# Binder edits at the surface of a Limosilactobacillus mucosae hydrolase

The binder covers a largely hydrophobic surface of an alpha/beta hydrolase from Limosilactobacillus mucosae, formed by a beta strand and its flanking helices. This 72-residue minibinder pairs its second strand with the target strand and lays its helix alongside. All structures and outcomes here are computed, not measured in a laboratory.

Target sequence: MLADMTILNELSDANAILDFALHLKGVHRVYLLGHSQGGVIASLMAAYYPDVISKLVLMSPAATLIDDARLGICQGSVYDPHNISEKITVKQKTIGGFYFRTAQLLPSYDIAKHYEGPVCLIHGTDDTIVNPVASLWYNDVYKNSTLNLIPNCYHFYLDEEKRQQAIKIVCDFLTK

Starting binder: MREEQDRNVSEFFREVARMLSGLREPGSVIEARRYSASLGVAFIVDTDDAVVSLSRKPGDPDVLEIRIFRKR

Modelled complex:
Amino acid sequence: MLADMTILNELSDANAILDFALHLKGVHRVYLLGHSQGGVIASLMAAYYPDVISKLVLMSPAATLIDDARLGICQGSVYDPHNISEKITVKQKTIGGFYFRTAQLLPSYDIAKHYEGPVCLIHGTDDTIVNPVASLWYNDVYKNSTLNLIPNCYHFYLDEEKRQQAIKIVCDFLTK
Amino acid sequence: MREEQDRNVSEFFREVARMLSGLREPGSVIEARRYSASLGVAFIVDTDDAVVSLSRKPGDPDVLEIRIFRKR
């Protein structure tokens, strides 16, 4: 439930799914892809399982969420980051205060950098949800990454031409 | 609009898995309840016989969608 969602329990969920994946028959390689907040989750999961995750793809990873939580900003809503209520309403959603408390202190890049396998970073230059600087930060900390900035592309890749361009980048990366 | 965005992300992951498998057609789908998952996370598993995509079903946070793209 969104009111109970945090980065921590999304990591726990991802871990359970990875366990399921590893029990499939005949596993050769496991690739991990993450978009937006899922990009932050994927970056952390790959760092915890560097011997398991063969390649990592981060699409518009929302690492700016940490800075926003420290500033008391979420999707245009403002709250007091030093006095976080049990629940905070963001637009038409209610998010638990624990999400913001745990996001404020998440050492995202310090953990992410421990993944040394191949990383593909993709970000639209016109992303108004997550500043492309988040992908520049990831590219700076990873030892083996490629940054792919897509001109005139937004956060959700809804434009069919840009979507197909991004898909091609990812598929070429994964098949190398 | 939000539903379109969620569906588009899930379709992105599925298309990647499909292309890795070499198939042109949609894969088989299995739904597993009791696995909460972040919408924006997918595992793509390369196996002997198939490429398997594991991601959240759009619109249902308690359902893991397992899509199997058999290799030729």

Each variant edits the incumbent, the best binder so far, and its edits carry forward only if it replaces that incumbent.

## 1. V41Y+D46N+V52Q

In the binder's sheet, Val41 touches target Gly38 and Ile41, Asp46 pairs with the backbone of target His28 and Arg29, and Val52 meets target Leu24. The variant shows much poorer predicted binding. Tyr41 additionally reaches target Ala14 and Ile17, Asn46 keeps the pairing, and Gln52 only grazes Leu24. Crowding, lost charge or lost hydrophobic contact could each contribute.

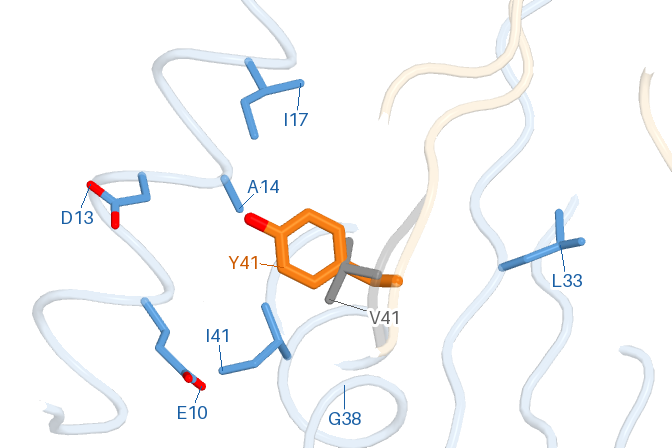
V41Y, with the old side chain gray, the new one orange, and target residues including Ala14, Ile17, Gly38 and Ile41 blue. Each close-up shows one of several predicted models, with close polar atoms joined by dashes; some don't hold up in repeat predictions, and the text doesn't count them.

## 2. L20F+V45R

Binder Leu20, in the helix, touches target Tyr31 and Leu174, while strand residue Val45 covers target Leu24 and Val27. The edits are predicted to leave the binder holding much less tightly. Phe20 adds target Thr175, and Arg45 hydrogen-bonds to the backbone of target Lys25. The extra bulk, or a charge beside hydrophobic residues, may outweigh these gains.

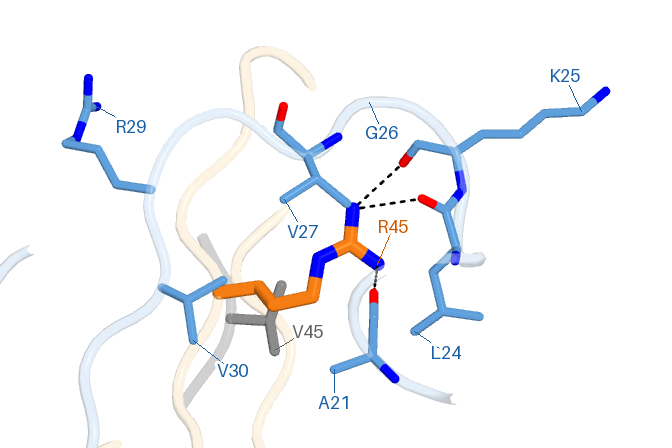
V45R with target Leu24, Lys25 and Val27.

## 3. D48E

Binder loop residue Asp48 hydrogen-bonds to target His28 and the backbone of target Gly26. The computed effect of D48E on binding is neutral. Glu48 trades the His28 bond for packing and keeps the backbone bond, which may explain the tolerance.

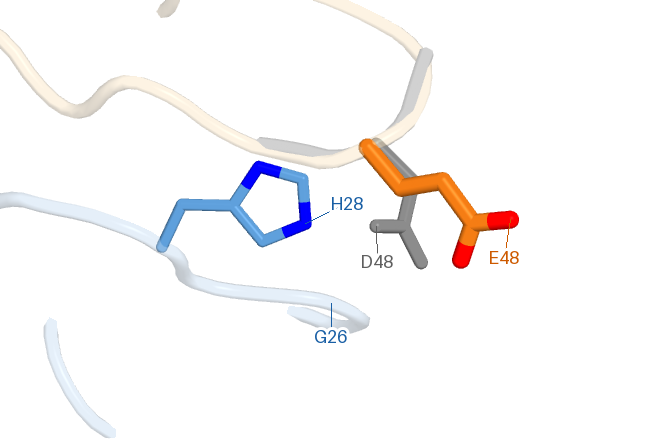
D48E with target Gly26 and His28.

## 4. V16T+A42R

Binder Val16, in the helix, touches target Val170 and Cys171, and Ala42 pairs with the backbone of target Leu33. This variant shows far poorer modelled binding. Arg42 keeps the pairing, but Thr16 loses Val170, and binder Asn8 loses its bonds to the target backbone. A hydroxyl plausibly suits this nonpolar patch badly, though neither edit is isolated.

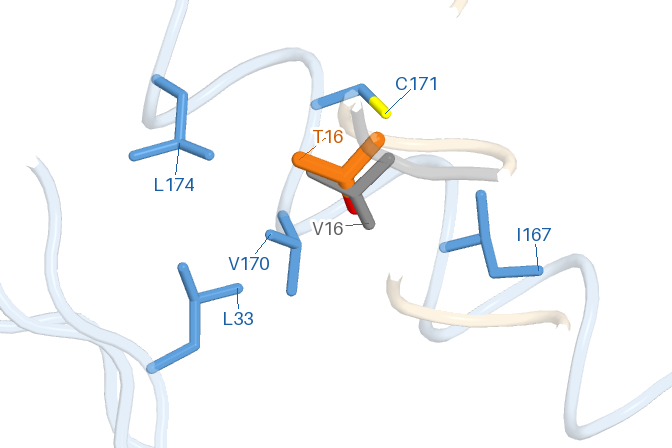
V16T with target Val170 and Cys171.

## 5. E4Q+D46E+L64I

Binder Glu4 has no stable contact, Asp46 pairs with target His28 and Arg29, and Leu64, on the fourth strand, touches target Ile17. Together the edits are expected to loosen binding. Gln4 stays free, Ile64 retains Ile17, and Glu46 adds a salt bridge to target Arg29 and a hydrogen bond to target Tyr31. These contacts do not explain the decline.

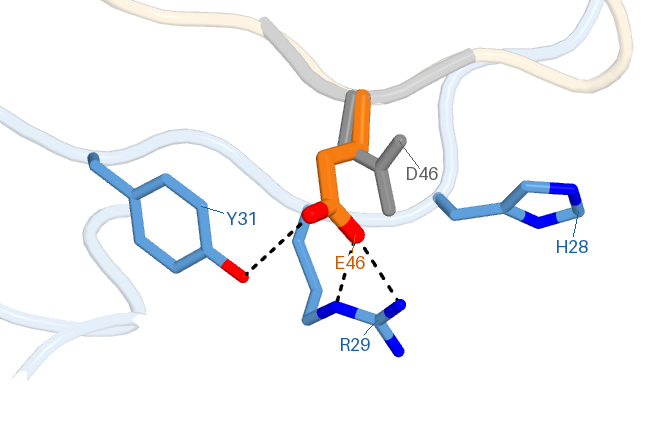
D46E with target His28, Arg29 and Tyr31.

## 6. V9M+L39P

Binder Val9, in the helix, rests against target His35, while loop residue Leu39 has no lasting contact. The predicted effect on binding is positive, and this variant becomes the incumbent. Met9 also reaches target Met59, and Pro39 brushes target Glu10 and Gly38. Methionine may fill spare space and proline may stiffen the loop, but their contributions cannot be separated.

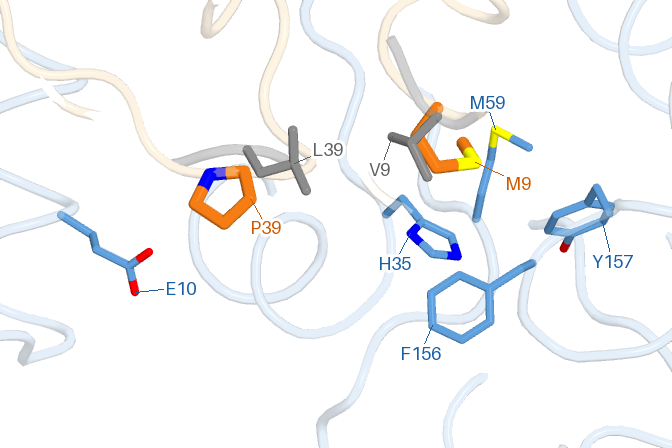
V9M+L39P with target Glu10, His35 and Met59.

## 7. Y35S+T47W+L64F

Binder loop residue Tyr35 covers target Ala16, Ile17 and Phe20; in the sheet, Thr47 touches target Gly26 and Val27, and Leu64 meets Ile17. The variant shows much poorer computed binding. Ser35 exchanges its packing for a hydrogen bond to target Asp13, and Phe64 keeps Ile17. Trp47 reaches target Leu24 as binder Val45 loses it, suggesting that added bulk disturbs the fit.

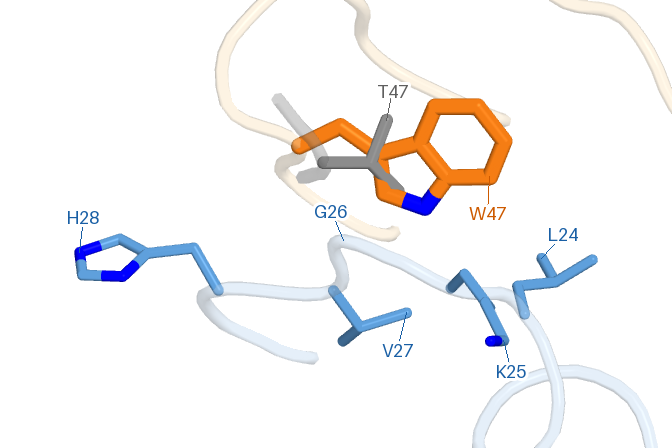
T47W with target Leu24, Gly26 and Val27.

## 8. Y35E+A37L+V41L

Binder Tyr35 covers target Ala16, Ile17 and Phe20, nearby Ala37 grazes Ile17, and Val41 touches target Gly38 and Ile41. The edits leave the binder with a tighter predicted hold, and all carry forward. Glu35 makes only glancing contact, but Leu37 lies against target Ala14 and Ile17, and Leu41 adds target Leu32 and Ala42. Fuller aliphatic packing plausibly outweighs the lost ring.

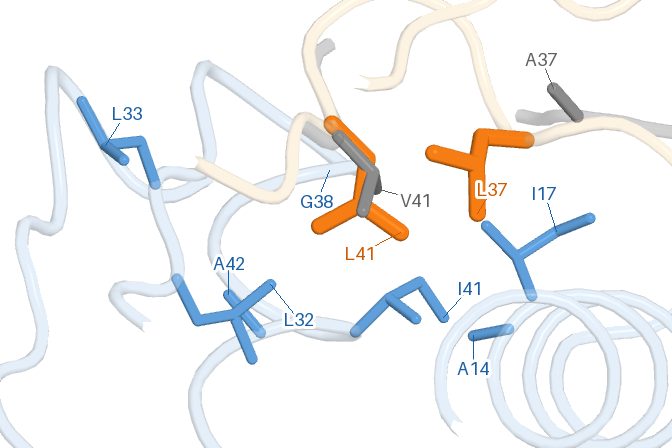
V41L+A37L with target Ala14, Ile17, Leu32 and Ala42.

## 9. A42W

Binder Ala42 pairs with target Leu33 through the backbone. The modelled effect of A42W on binding is neutral. Trp42 keeps that bond and also leans on Leu33, suggesting that this position contributes mainly through its backbone.

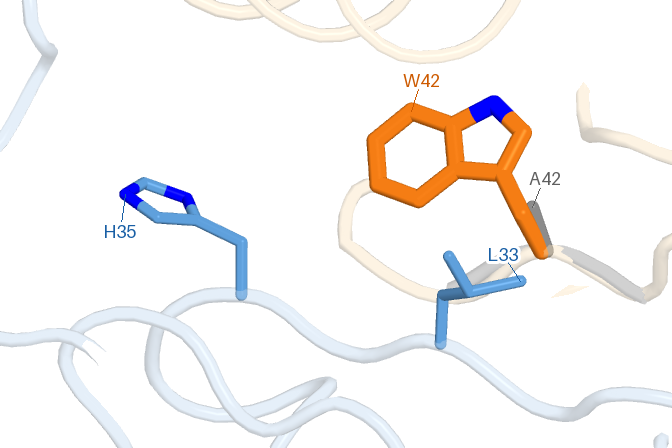
A42W with target Leu33 and His35.

## 10. N8H+V45Y

Binder Asn8, in the helix, hydrogen-bonds to target Phe156 and Arg163 and touches target Leu158; Val45 covers target Leu24 and Val27. The variant shows poorer predicted binding. His8 loses the Phe156 bond. Tyr45 adds target Ala21 and Val30, but binder Val52 and Leu54 lose target Leu24 and Ala21 respectively, so the ring may displace its neighbours.

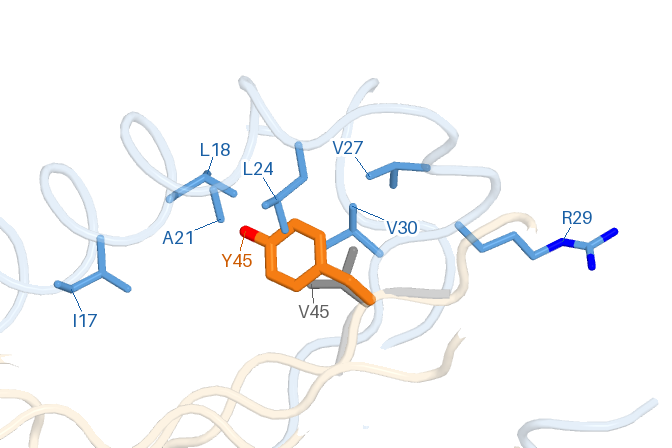
V45Y with target Ala21, Leu24, Val27 and Val30.

## 11. E11I

Binder Glu11, in the helix, only skims target Arg163. E11I is expected to leave binding about as tight. Ile11 remains peripheral, and hydrogen bonds gained by binder Gln5 may offset contacts lost by binder Asn8 and Met9.

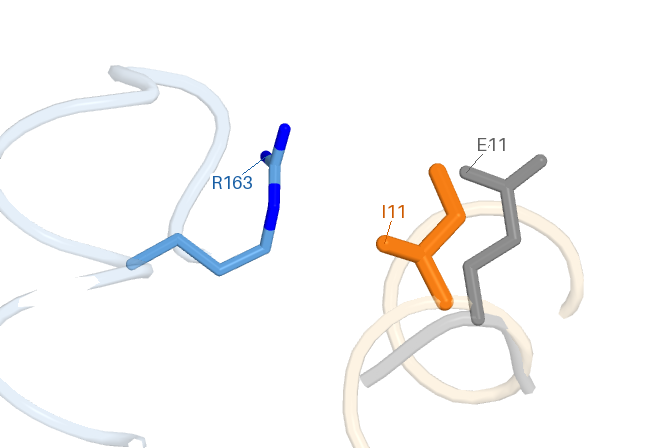
E11I with target Arg163.

## 12. E15M

Binder Glu15, a helical turn further along, touches target Ile167. The predicted effect of E15M on binding is neutral. Met15 makes the same contact, which probably depends on side-chain carbons more than on charge.

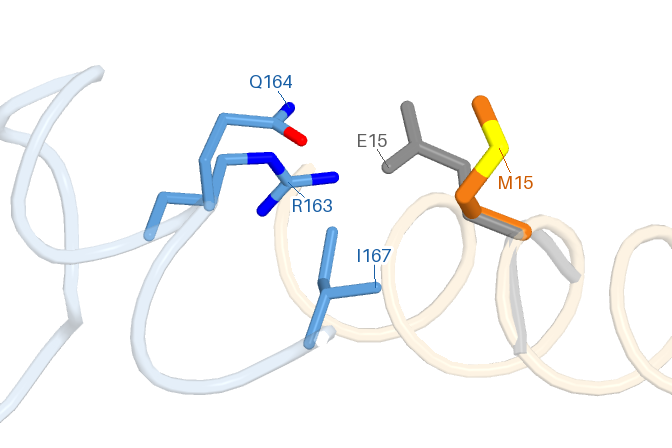
E15M with target Arg163, Gln164 and Ile167.

## 13. I66R

Binder Ile66, on the fourth strand, sits against target Phe20. The I66R variant shows poorer computed binding. Arg66 still reaches Phe20, but a flexible, charged side chain is likely a worse partner for this nonpolar ring.

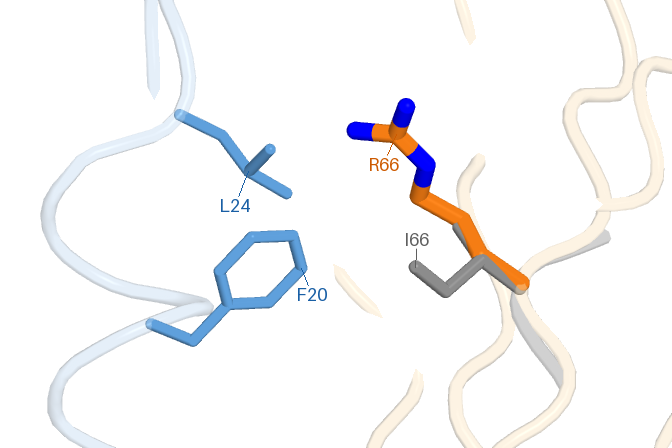
I66R with target Phe20 and Leu24.

## 14. F12L+E35R

Binder Phe12, in the helix, nestles among target Met59, Arg163, Ala166, Ile167 and Val170, while Glu35 grazes target Asp13, Ala16 and Ile17. The edits leave the binder with a looser modelled hold. Arg35 gains hydrogen bonds to target Ser12 and a salt bridge to Asp13, but Leu12 loses Ala166 and Val170. An underfilled pocket is a plausible cause, though neither edit is tested alone.

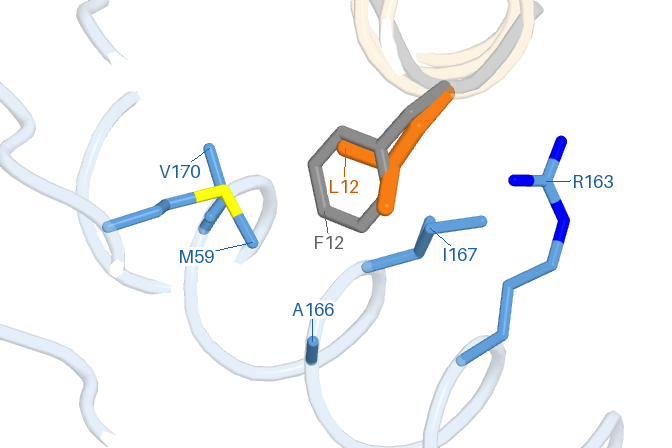
F12L with target Met59, Ala166, Ile167 and Val170.

## 15. L37W+L64G

Binder Leu37 touches target Ala14 and Ile17, and Leu64 also meets Ile17. The computed effect on binding is strongly negative. Trp37 retains only Ile17, and Gly64 loses steady contact. Thinner packing on this target helix may be responsible, and glycine may also destabilize the binder's strand.

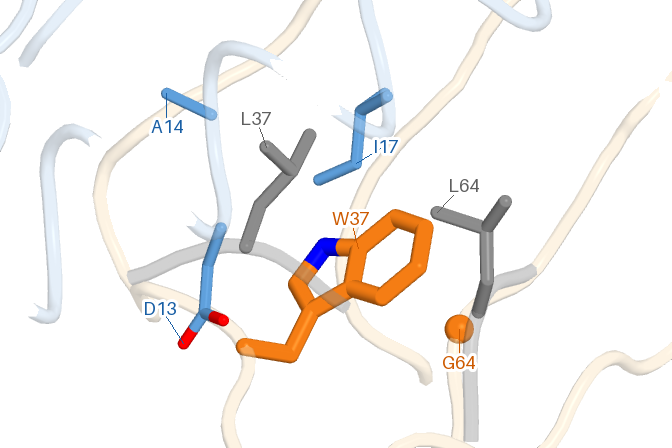
L37W+L64G with target Asp13, Ala14 and Ile17.

## 16. R2T

Binder Arg2, near the amino terminus, has no persistent target contact in the incumbent. The R2T variant shows better predicted binding and replaces it. Thr2 is equally detached, although binder Leu64 gains target Phe20. Direct contacts do not explain the gain, but Arg2 lies near target Lys93 in the starting design, so reduced charge repulsion is possible.

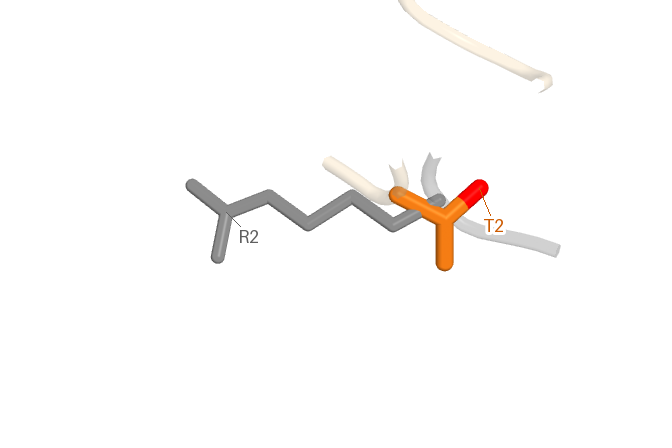
R2T, with no target residue near enough to draw.

## 17. N8H

Binder Asn8 hydrogen-bonds to target Phe156 and Arg163 and touches target Leu158. N8H is predicted to leave binding about as tight. His8 bonds to the backbone of target Phe156 and Tyr157 and rests against Arg163, apparently an even exchange. This points to V45Y as the likelier liability in variant 10, although the backgrounds differ at binder position 2.

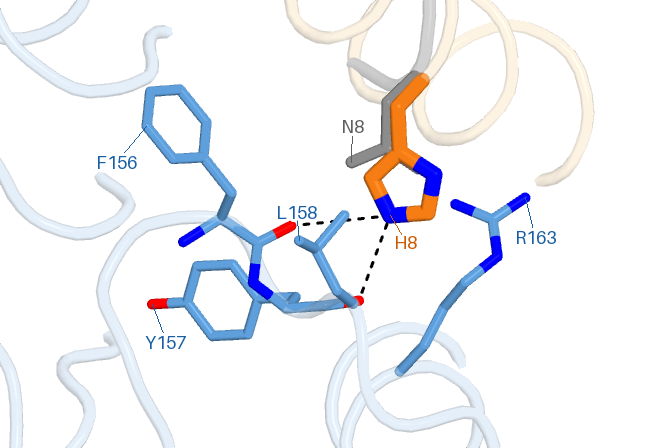
N8H with target Phe156, Tyr157, Leu158 and Arg163.

## What the target wants from a binder

The best design carries R2T+V9M+Y35E+A37L+L39P+V41L. Its predicted binding is far better than the starting binder's, and its interface is modelled with confidence.

Final binder: MTEEQDRNMSEFFREVARMLSGLREPGSVIEARRESLSPGLAFIVDTDDAVVSLSRKPGDPDVLEIRIFRKR

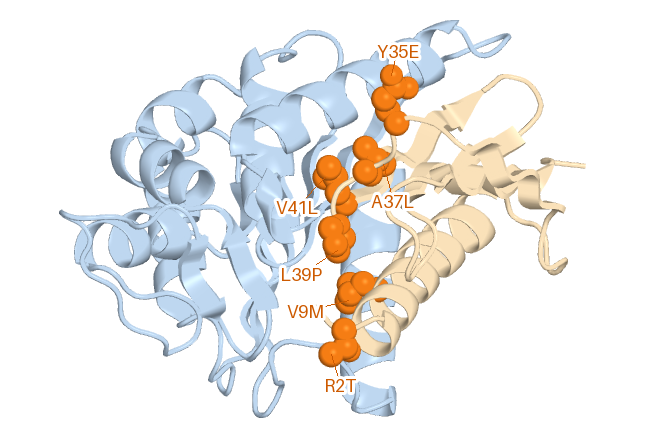
The final complex, with the target pale blue, the binder pale orange and side chains that differ from the start as orange spheres.

The predictions favor a binder whose residues 40 to 48 form backbone bonds along target Gly26 to His35, with hydrophobic packing on both sides. On the binder's helix, they favor aromatic Phe12 and nonpolar Met9 and Val16, which together cover target His35, Met59 and the helix around Val170. On the other side, they favor medium aliphatic groups at binder positions 37, 41, 45, 52, 64 and 66, facing target residues such as Ile17, Phe20, Leu24 and Leu32. Most of these preferences are inferred from combined edits. Binder Phe13, Phe43, Ile44 and Leu54 also line the interface but are untested.

Binder positions 8, 11, 15, 42 and 48 each tolerate a substitution without predicted gain, and threonine is preferred to arginine at position 2. The predictions argue against polar or charged groups on the hydrophobic patches, shrinking Phe12 or Leu64, and putting large rings where aliphatic side chains already fit. An added hydrogen bond or salt bridge does not by itself signal better predicted binding.